Designing a minibinder against a Sorangium cellulosum PH domain-containing protein

The target is a PH domain-containing protein from Sorangium cellulosum.

Target sequence: MRSFYVFFCASEDNISAWLESIAQRTPDARQWNYPSLLNRVLYIELSDDLYDELEPDTVRALTDHFRGERPRIVCVDVSRHFPAEREVQEFAVAILRRFGGVVMDDESDHCWTLEEIDAGATHQGRRFFGVSGAA

Starting minibinder: NVEAFEDADEETEEEVEELADEVEDYEDEGPDDFDELLERLFEAAFRAYEAIEEQEDEARRWRRFLRLFRKLLRALRRLISRIFRR

In silico complex, binder last:
């Protein structure tokens, strides 16, 4: 199961309202399903603590990018049951357009910008979230 | 490069990741024996933890383990929610 993580500055109310507008919340949970509860390609939740999973240099880069403010974190788990490339790209672009910020995938410590993701830029020979066969 | 990831310590971390994938695959029916699944989860996590303590790059391996284990816990929470419909 692959995942990506969005770091951005917004109130919990703003991100929750936006998630309700583009996805479907799991009943009695703080989790959303994209595009829907019946078609669960992405499992989306707010993260309380990711920093102890990150390399120190990455934590420093994030702290510098957000000027010492603590960004909010959305954790996205990608279902293995469906081809997900379109939904991953769509969600990553949409959230960054709405709130700004950066994204990390599981493949590197690189913090991807909206411009990089939109352009299909590479880092060390791989695109954001690196589709099947990315190295 | 599959061979770069096949040392004994990588195999224990792969076991945790594979278990997370298995948990995601259960759908609505779930496992026949939920207690046995939990025992397998704890055993896999413990083996991976022990392997990490013997590594020269313990801190990096610990961070990788923590990420994999938290993925497993998220998958497990989703499975419990589906089975018990809460």
């Amino acid at each position: 199961m692959r995942s990506f993580y969005v770091f951005f500055c917004a109130s919990e109310d703003n991100i929750s309202a936006w998630l309700e507008s583009i996805a479907q919340r799991t009943p009695d949970a703080r989790q959303w399903n994209y595009p829907s509860l019946l078609n669960r390609v992405l499992y989306i939740e707010l993260s309380d603590d990711l920093y102890d999973e990150l390399e120190p240099d990455t934590v420093r880069a994030l702290t510098d990018h957000f000027r010492g403010e603590r960004p909010r974190i959305v954790c996205v788990d990608v279902s293995r049951h469906f081809p997900a490339e379109r939904e991953v790209q769509e969600f990553a672009v949409a959230i960054l357009r709405r709130f700004g910020g950066v994204v990390m995938d599981d493949e590197s410590d690189h913090c991807w910008t909206l411009e990089e993701i939109d352009a299909g830029a590479t880092h060390q020979g791989r695109r954001f979230f690196g589709v099947s066969g990315a190295a | 490069n599959v061979e770069a990831f096949e040392d004994a310590d990588e195999e224990t971390e792969e076991e945790v990741e594979e278990l997370a994938d298995e948990v995601e695959d259960y759908e609505d029916e779930g496992p026949d024996d939920f207690d046995e699944l939990l025992e397998r989860l704890f055993e896999a996590a413990f083996r991976a933890y022990e392997a990490i303590e013997e590594q020269e790059d313990e801190a990096r391996r610990w961070r990788r383990f923590l990420r994999l284990f938290r993925k497993l816990l998220r998958a497990l929470r989703r499975l419990i929610s589906r089975i018990f419909r809460r």

Every structure and every effect we discuss comes from comparing computed models, and nothing has been measured.

1. We begin with three swaps: E17Q, D21N and R77Y. The binder's E17 has no steady partner, D21 hydrogen-bonds to the backbone of target M1 and forms a salt bridge with target R80, and R77 pairs with target E45. When you put all three into the binder, predicted affinity holds. N21 still meets M1 and R80, now without the charge, while Q17 and Y77 only graze target M1 and A29. The two lost salt bridges seem dispensable, although a gain could be masking a loss. The starting design remains our baseline.

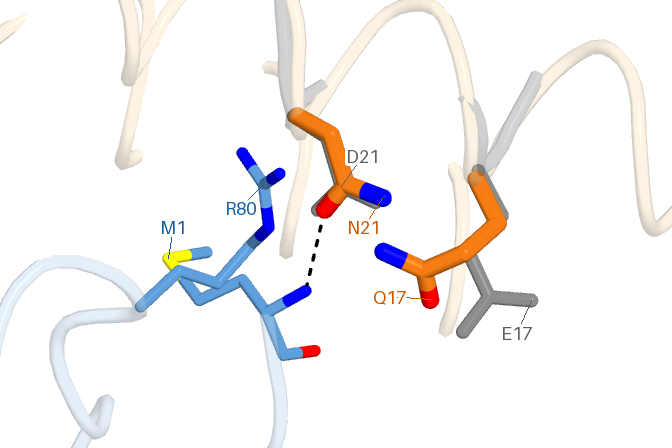
D21N and E17Q near target M1 and R80, with old side chains in gray, new ones in orange and target residues in blue. In every panel, a dashed line is a polar contact in that particular model; the description keeps to bonds found in a majority of the models.

2. Next comes K71I. On the binder's third helix, K71 lies against target M1, hydrogen-bonds to its backbone and pairs with target D106. By the prediction, this swap appears to compromise binding severely. The model can no longer place the binder with confidence. Isoleucine's side chain offers neither a charge nor a hydrogen-bond donor, which probably explains the loss, and we keep the lysine.

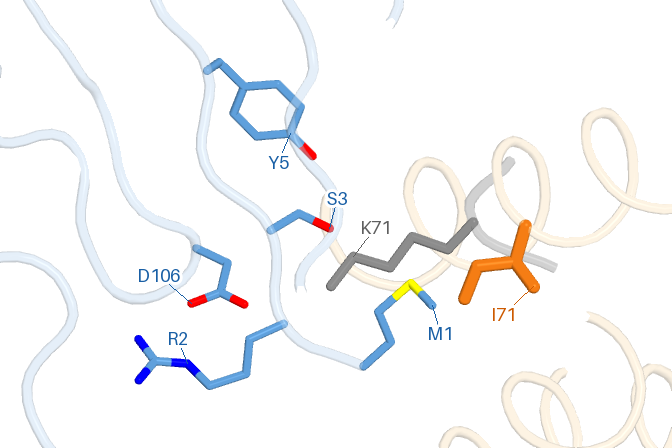
K71I beside target M1, R2, S3, Y5 and D106.

3. This step combines F46Y, L66F and S81R. Binder F46, on the second helix, makes no lasting target contact, L66 rests on target D52 and E53, and S81 skims target T26. The set appears inconsequential for predicted binding. Y46 stays out of the interface, F66 rests on E53, and R81 meets target A29. Binder E24 gains a hydrogen bond to target Y43, while binder R67 and R70 lose salt bridges. These changes may cancel, and the baseline stands.

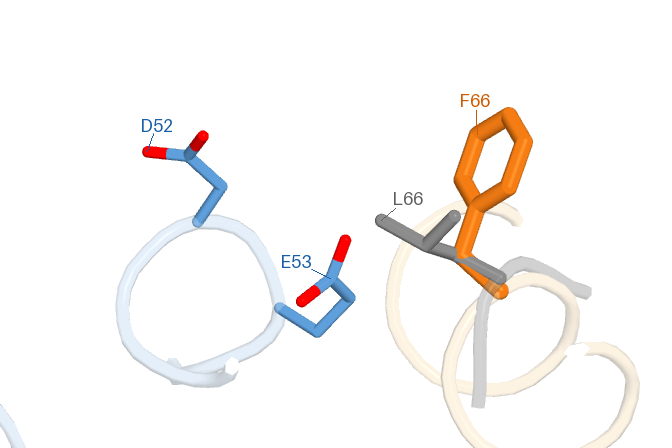
L66F next to target D52 and E53.

4. Now take R78F. The binder's R78 lies across target Q31, Y43 and D77, and forms a salt bridge with that aspartate. With phenylalanine here, the design is expected to bind far more loosely than the baseline. No reliable complex emerges. A ring might suit the neighboring tyrosine, but it cannot balance the charge on target D77, so the site probably needs more than bulk. R78 stays.

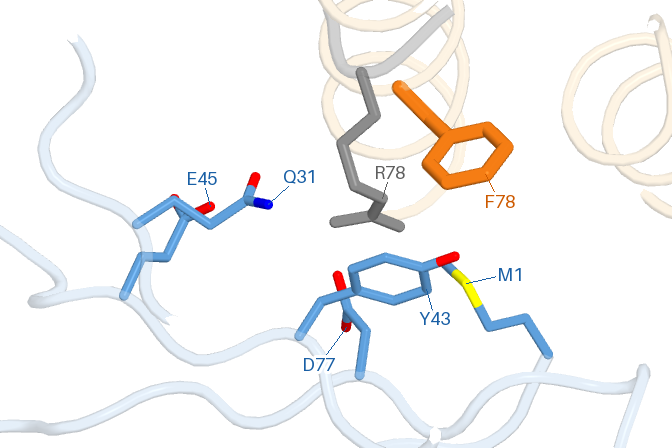
R78F laid onto the baseline's pose, with target M1, Q31, Y43, E45 and D77.

5. One position back we have R77K, where the binder's arginine forms a salt bridge with target E45. When you put lysine there, computed affinity is about the same. K77 makes the same bridge, so either positive side chain seems able to serve. With nothing gained, we keep the baseline.

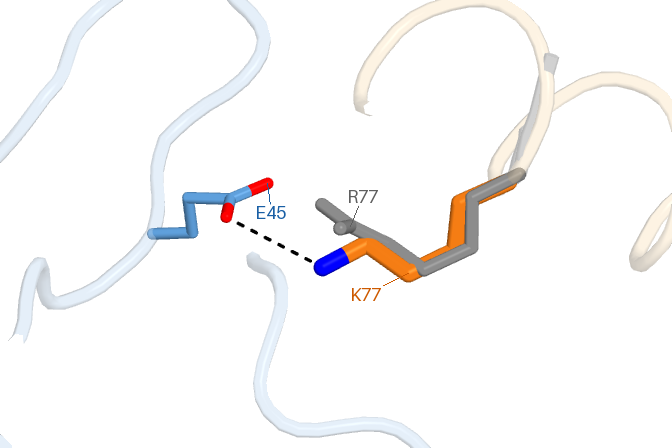
R77K beside target E45.

6. Here the swaps are E27R, L66N and R78L. On the binder's first helix, E27 touches and hydrogen-bonds to target H81. L66 sits against target D52 and E53, and R78 against target Q31, Y43 and D77. In the model, the trio appears to weaken binding drastically. The binder's position becomes uncertain. Losing the charge at 78 is a plausible cause, given step 4, but the other two swaps may contribute. We carry none forward.

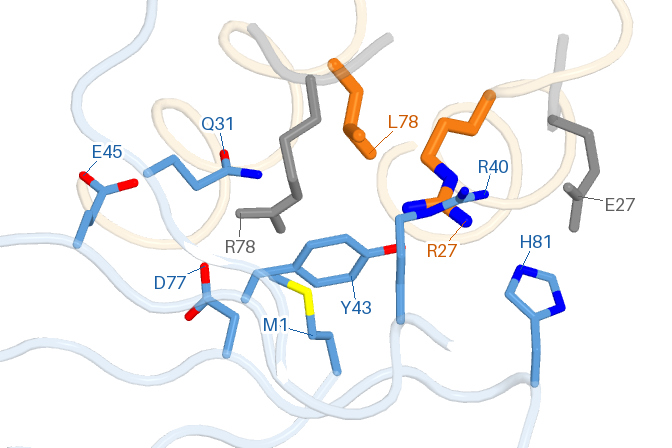
R78L and E27R laid onto the baseline's pose, with target residues including R40, Y43, D77 and H81.

7. We turn to E27M, R67M and K71R. Binder E27 hydrogen-bonds to target H81, R67 forms salt bridges with target E53 and D106, and K71 engages target M1 and D106. The combination appears beneficial to predicted binding. M67 settles against target Y5 and L50, a nonpolar patch that suits methionine. R71 keeps the lysine's contacts, touches target R2 and adds a hydrogen bond to target S3, while M27 only brushes target R40. Elsewhere, binder E24 picks up target Y43 and binder R78 picks up target E45, though binder L66 and R70 lose contact with target D52. Nonpolar packing and arginine's extra hydrogen-bond donors are likely reasons for the gain, but we cannot divide the credit. All three enter the new baseline.

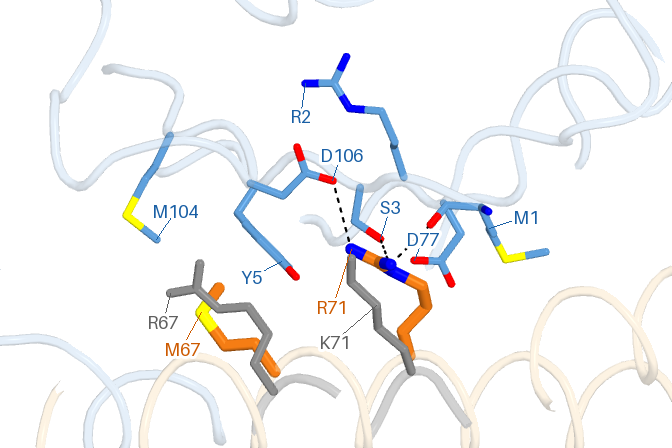
K71R and R67M among target residues including M1, R2, S3, Y5 and D106.

8. Consider D25N, A59L and L66I. Binder D25 pairs with target R80 and hydrogen-bonds to target H81, A59 has no regular partner, and L66 leans on target E53. This variant is predicted to bind much more loosely. N25 keeps the hydrogen bond but gives up the salt bridge, L59 grazes target E55, and I66 still meets E53. Binder R63 also loses its packing against E53 and E55. The cost could come from the missing charge, from disturbing the third helix, or both. The baseline is unchanged.

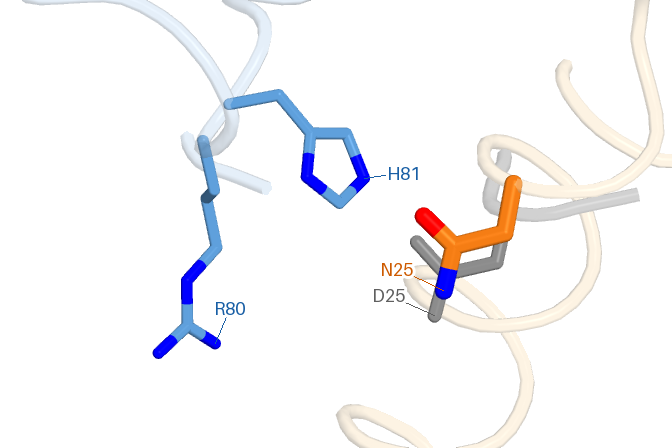
D25N beside target R80 and H81.

9. Next we try R63K, R77S and R78Y. Binder R63 lies along target E53, L54 and E55. R77 pairs with target E45, and R78 touches target Y43 while bridging to target E45 and D77. When you put these swaps in, predicted affinity falls steeply. The model finds no convincing arrangement. Two positive charges vanish from beside an acidic patch, which seems the likeliest reason, and R63K cannot be judged separately. We discard the set.

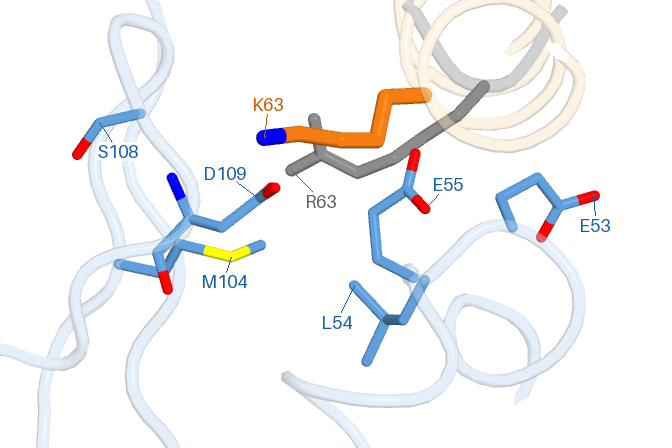
R63K laid onto the baseline's pose, with target residues including E53, L54 and E55.

10. This step brings M67I, R77K and R78Y. Binder M67 covers target Y5 and L50, R77 pairs with target E45, and R78 with both E45 and target D77. According to the calculation, the swaps appear to compromise binding heavily. There is no trustworthy bound structure to inspect. R77K was harmless in step 5, so suspicion falls on the uncharged residue at 78, and perhaps on the fit of the shorter, branched isoleucine at 67. We stay with the baseline.

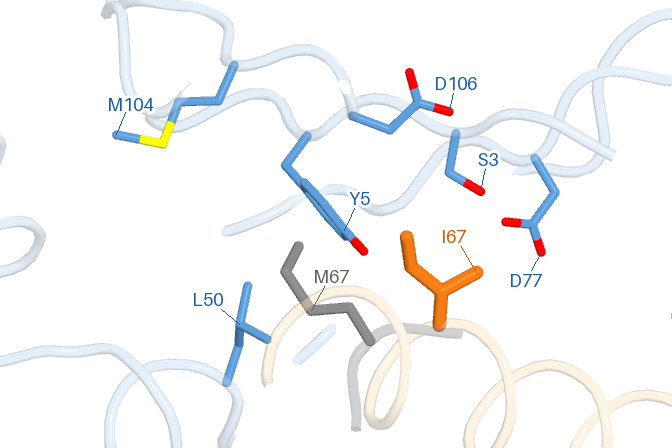
M67I among target residues including Y5, L50, M104 and D106.

11. Now we move to the loop after the binder's first helix for D28F. In the baseline, this aspartate forms a salt bridge with target R40. The swap appears detrimental to predicted binding. F28 does find partners, packing against target H81 and F82, and binder D21 now presses on target M1. The added packing apparently fails to repay the lost charge pair, so D28 stays.

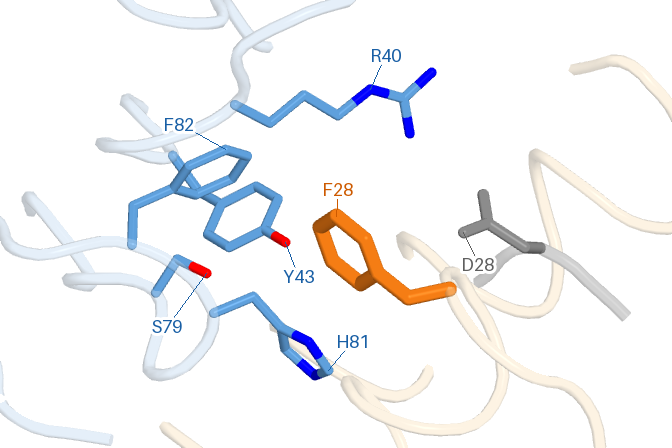
D28F near target R40, Y43, S79, H81 and F82.

12. Take L66R, R74E and R77D together. Binder L66 touches target E53, R74 lies on target E45 and C75 and pairs with target D77, and R77 pairs with E45. The modelled result is a design that binds far more weakly. It has no well-defined placement. Two positive residues have turned negative opposite the target's own acids, so repulsion is the natural inference, with the part played by L66R unknown. None is kept.

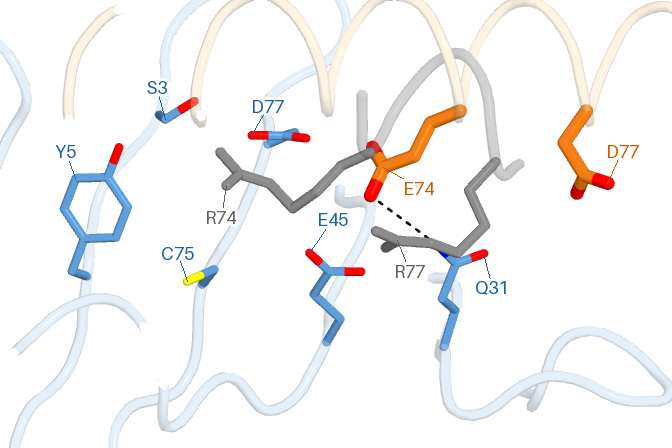
R74E and R77D opposite target residues including E45, C75 and D77.

13. Here we change one residue, with L66M. The binder's leucine rests against target E53. When you put methionine in its place, predicted affinity rises. M66 touches the same glutamate, binder D21 gains packing on target M1, and a salt bridge to target E45 passes from binder R78 to R74. The flexible, unbranched chain may let the helix settle better, although the contacts give no clear explanation. L66M joins the baseline.

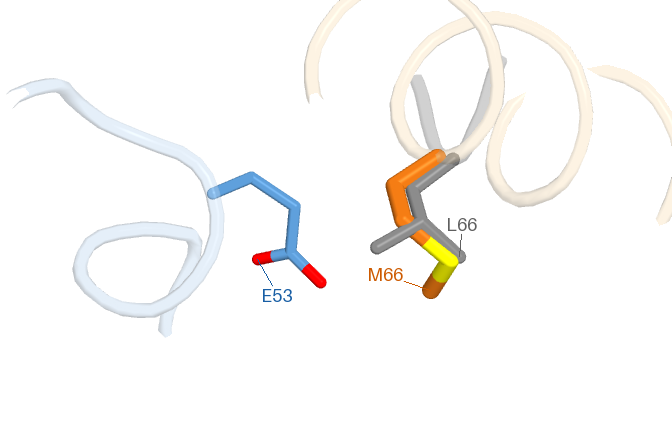
L66M against target E53.

14. The next swaps are E17Q, R77K and R82V. Binder E17 has no steady partner, R77 pairs with target E45, and R82 sits near a like charge, target R40. By the prediction, the set appears to be neutral. K77 keeps its bridge, neither Q17 nor V82 makes lasting contact, and binder R74 loses its bridge to E45. Any relief from repulsion seems small or offset, and the baseline holds.

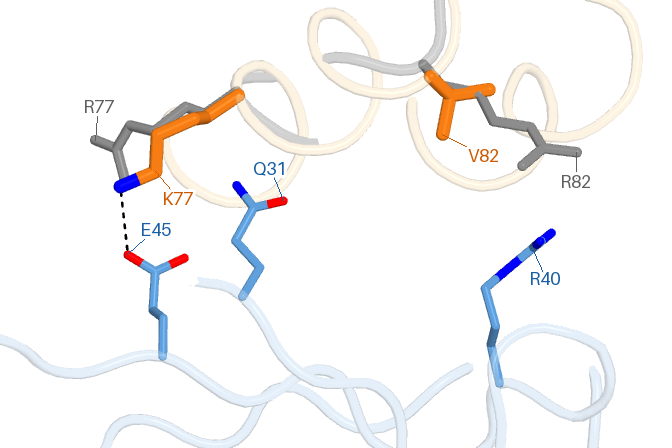
R77K and R82V near target Q31, R40 and E45.

15. Now we look at E17Q alone, again replacing a first-helix glutamate with no regular target contact. The swap appears beneficial to computed binding. Q17 has no stable partner either, while binder D21 loses its packing on target M1 and binder R60 loses a salt bridge to target D109. The contacts do not explain the gain. Removing a negative charge near an acidic target might help, and if so, the accompanying swaps may have hidden that benefit in steps 1 and 14. E17Q enters the baseline.

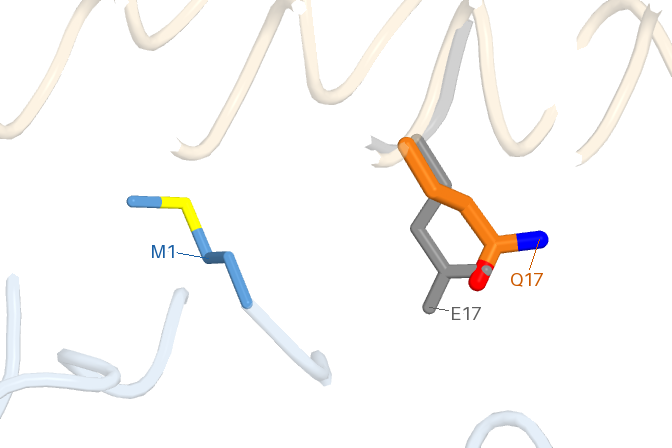
E17Q near target M1.

16. We come to R74M. The binder's R74 lies against target E45 and C75 and forms salt bridges with both E45 and target D77. With methionine here, the design is predicted to bind much more loosely. The model cannot settle on a complex. Methionine is long but uncharged, so, as with the glutamate in step 12, the missing positive charge is the probable trouble. R74 stays.

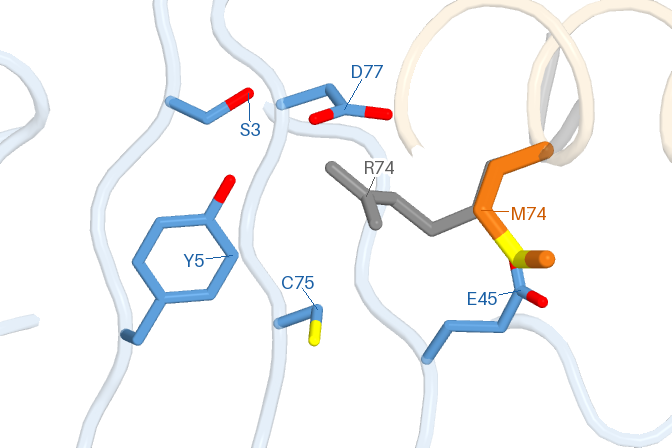
R74M beside target S3, Y5, E45, C75 and D77.

The best design overall is the one from step 15, carrying E17Q, E27M, L66M, R67M and K71R. It is predicted to bind far better than the starting design, and its interface is modelled with confidence.

Final minibinder: NVEAFEDADEETEEEVQELADEVEDYMDEGPDDFDELLERLFEAAFRAYEAIEEQEDEARRWRRFMMLFRRLLRALRRLISRIFRR

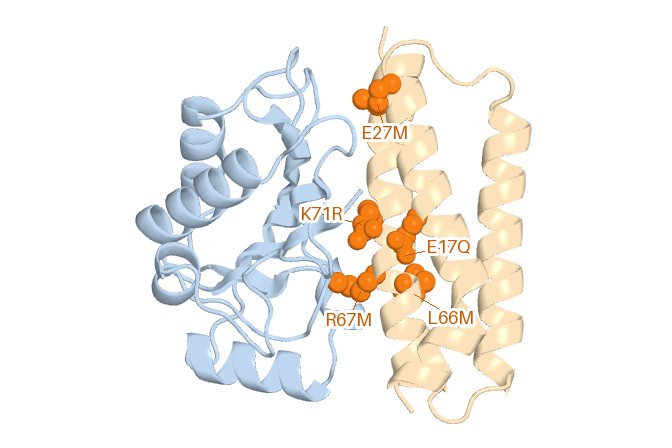
The whole final complex, with the target in pale blue, the binder in pale orange and the side chains that differ from the start as orange spheres.

So what does this target want? Above all, the predictions favor positive side chains along the binder's third helix: arginines at 74 and 78 facing target E45 and D77, and a long, basic hydrogen-bond donor at 71 for target M1, S3 and D106. Position 77 is more forgiving and takes lysine as readily as arginine. Binder R63 and R70 pair with further acids, target D49, E53 and E55, though neither was tested alone. Between them, the models favor methionine at 66 against target E53 and, as part of a combined change, at 67 over target Y5 and L50.

On the first helix and its loop, the preferred charge reverses. Binder D25 and D28 meet target R80 and R40, and E24 hydrogen-bonds to target Y43 and S79. Binder D21 also pairs with R80, though asparagine was tolerated there in combination, and position 17 does better with neutral glutamine than with glutamate. The predictions argue against nonpolar residues at 71, 74 or 78, against acids opposite the target's acidic strands, and against trading the salt bridge at 28 for aromatic packing.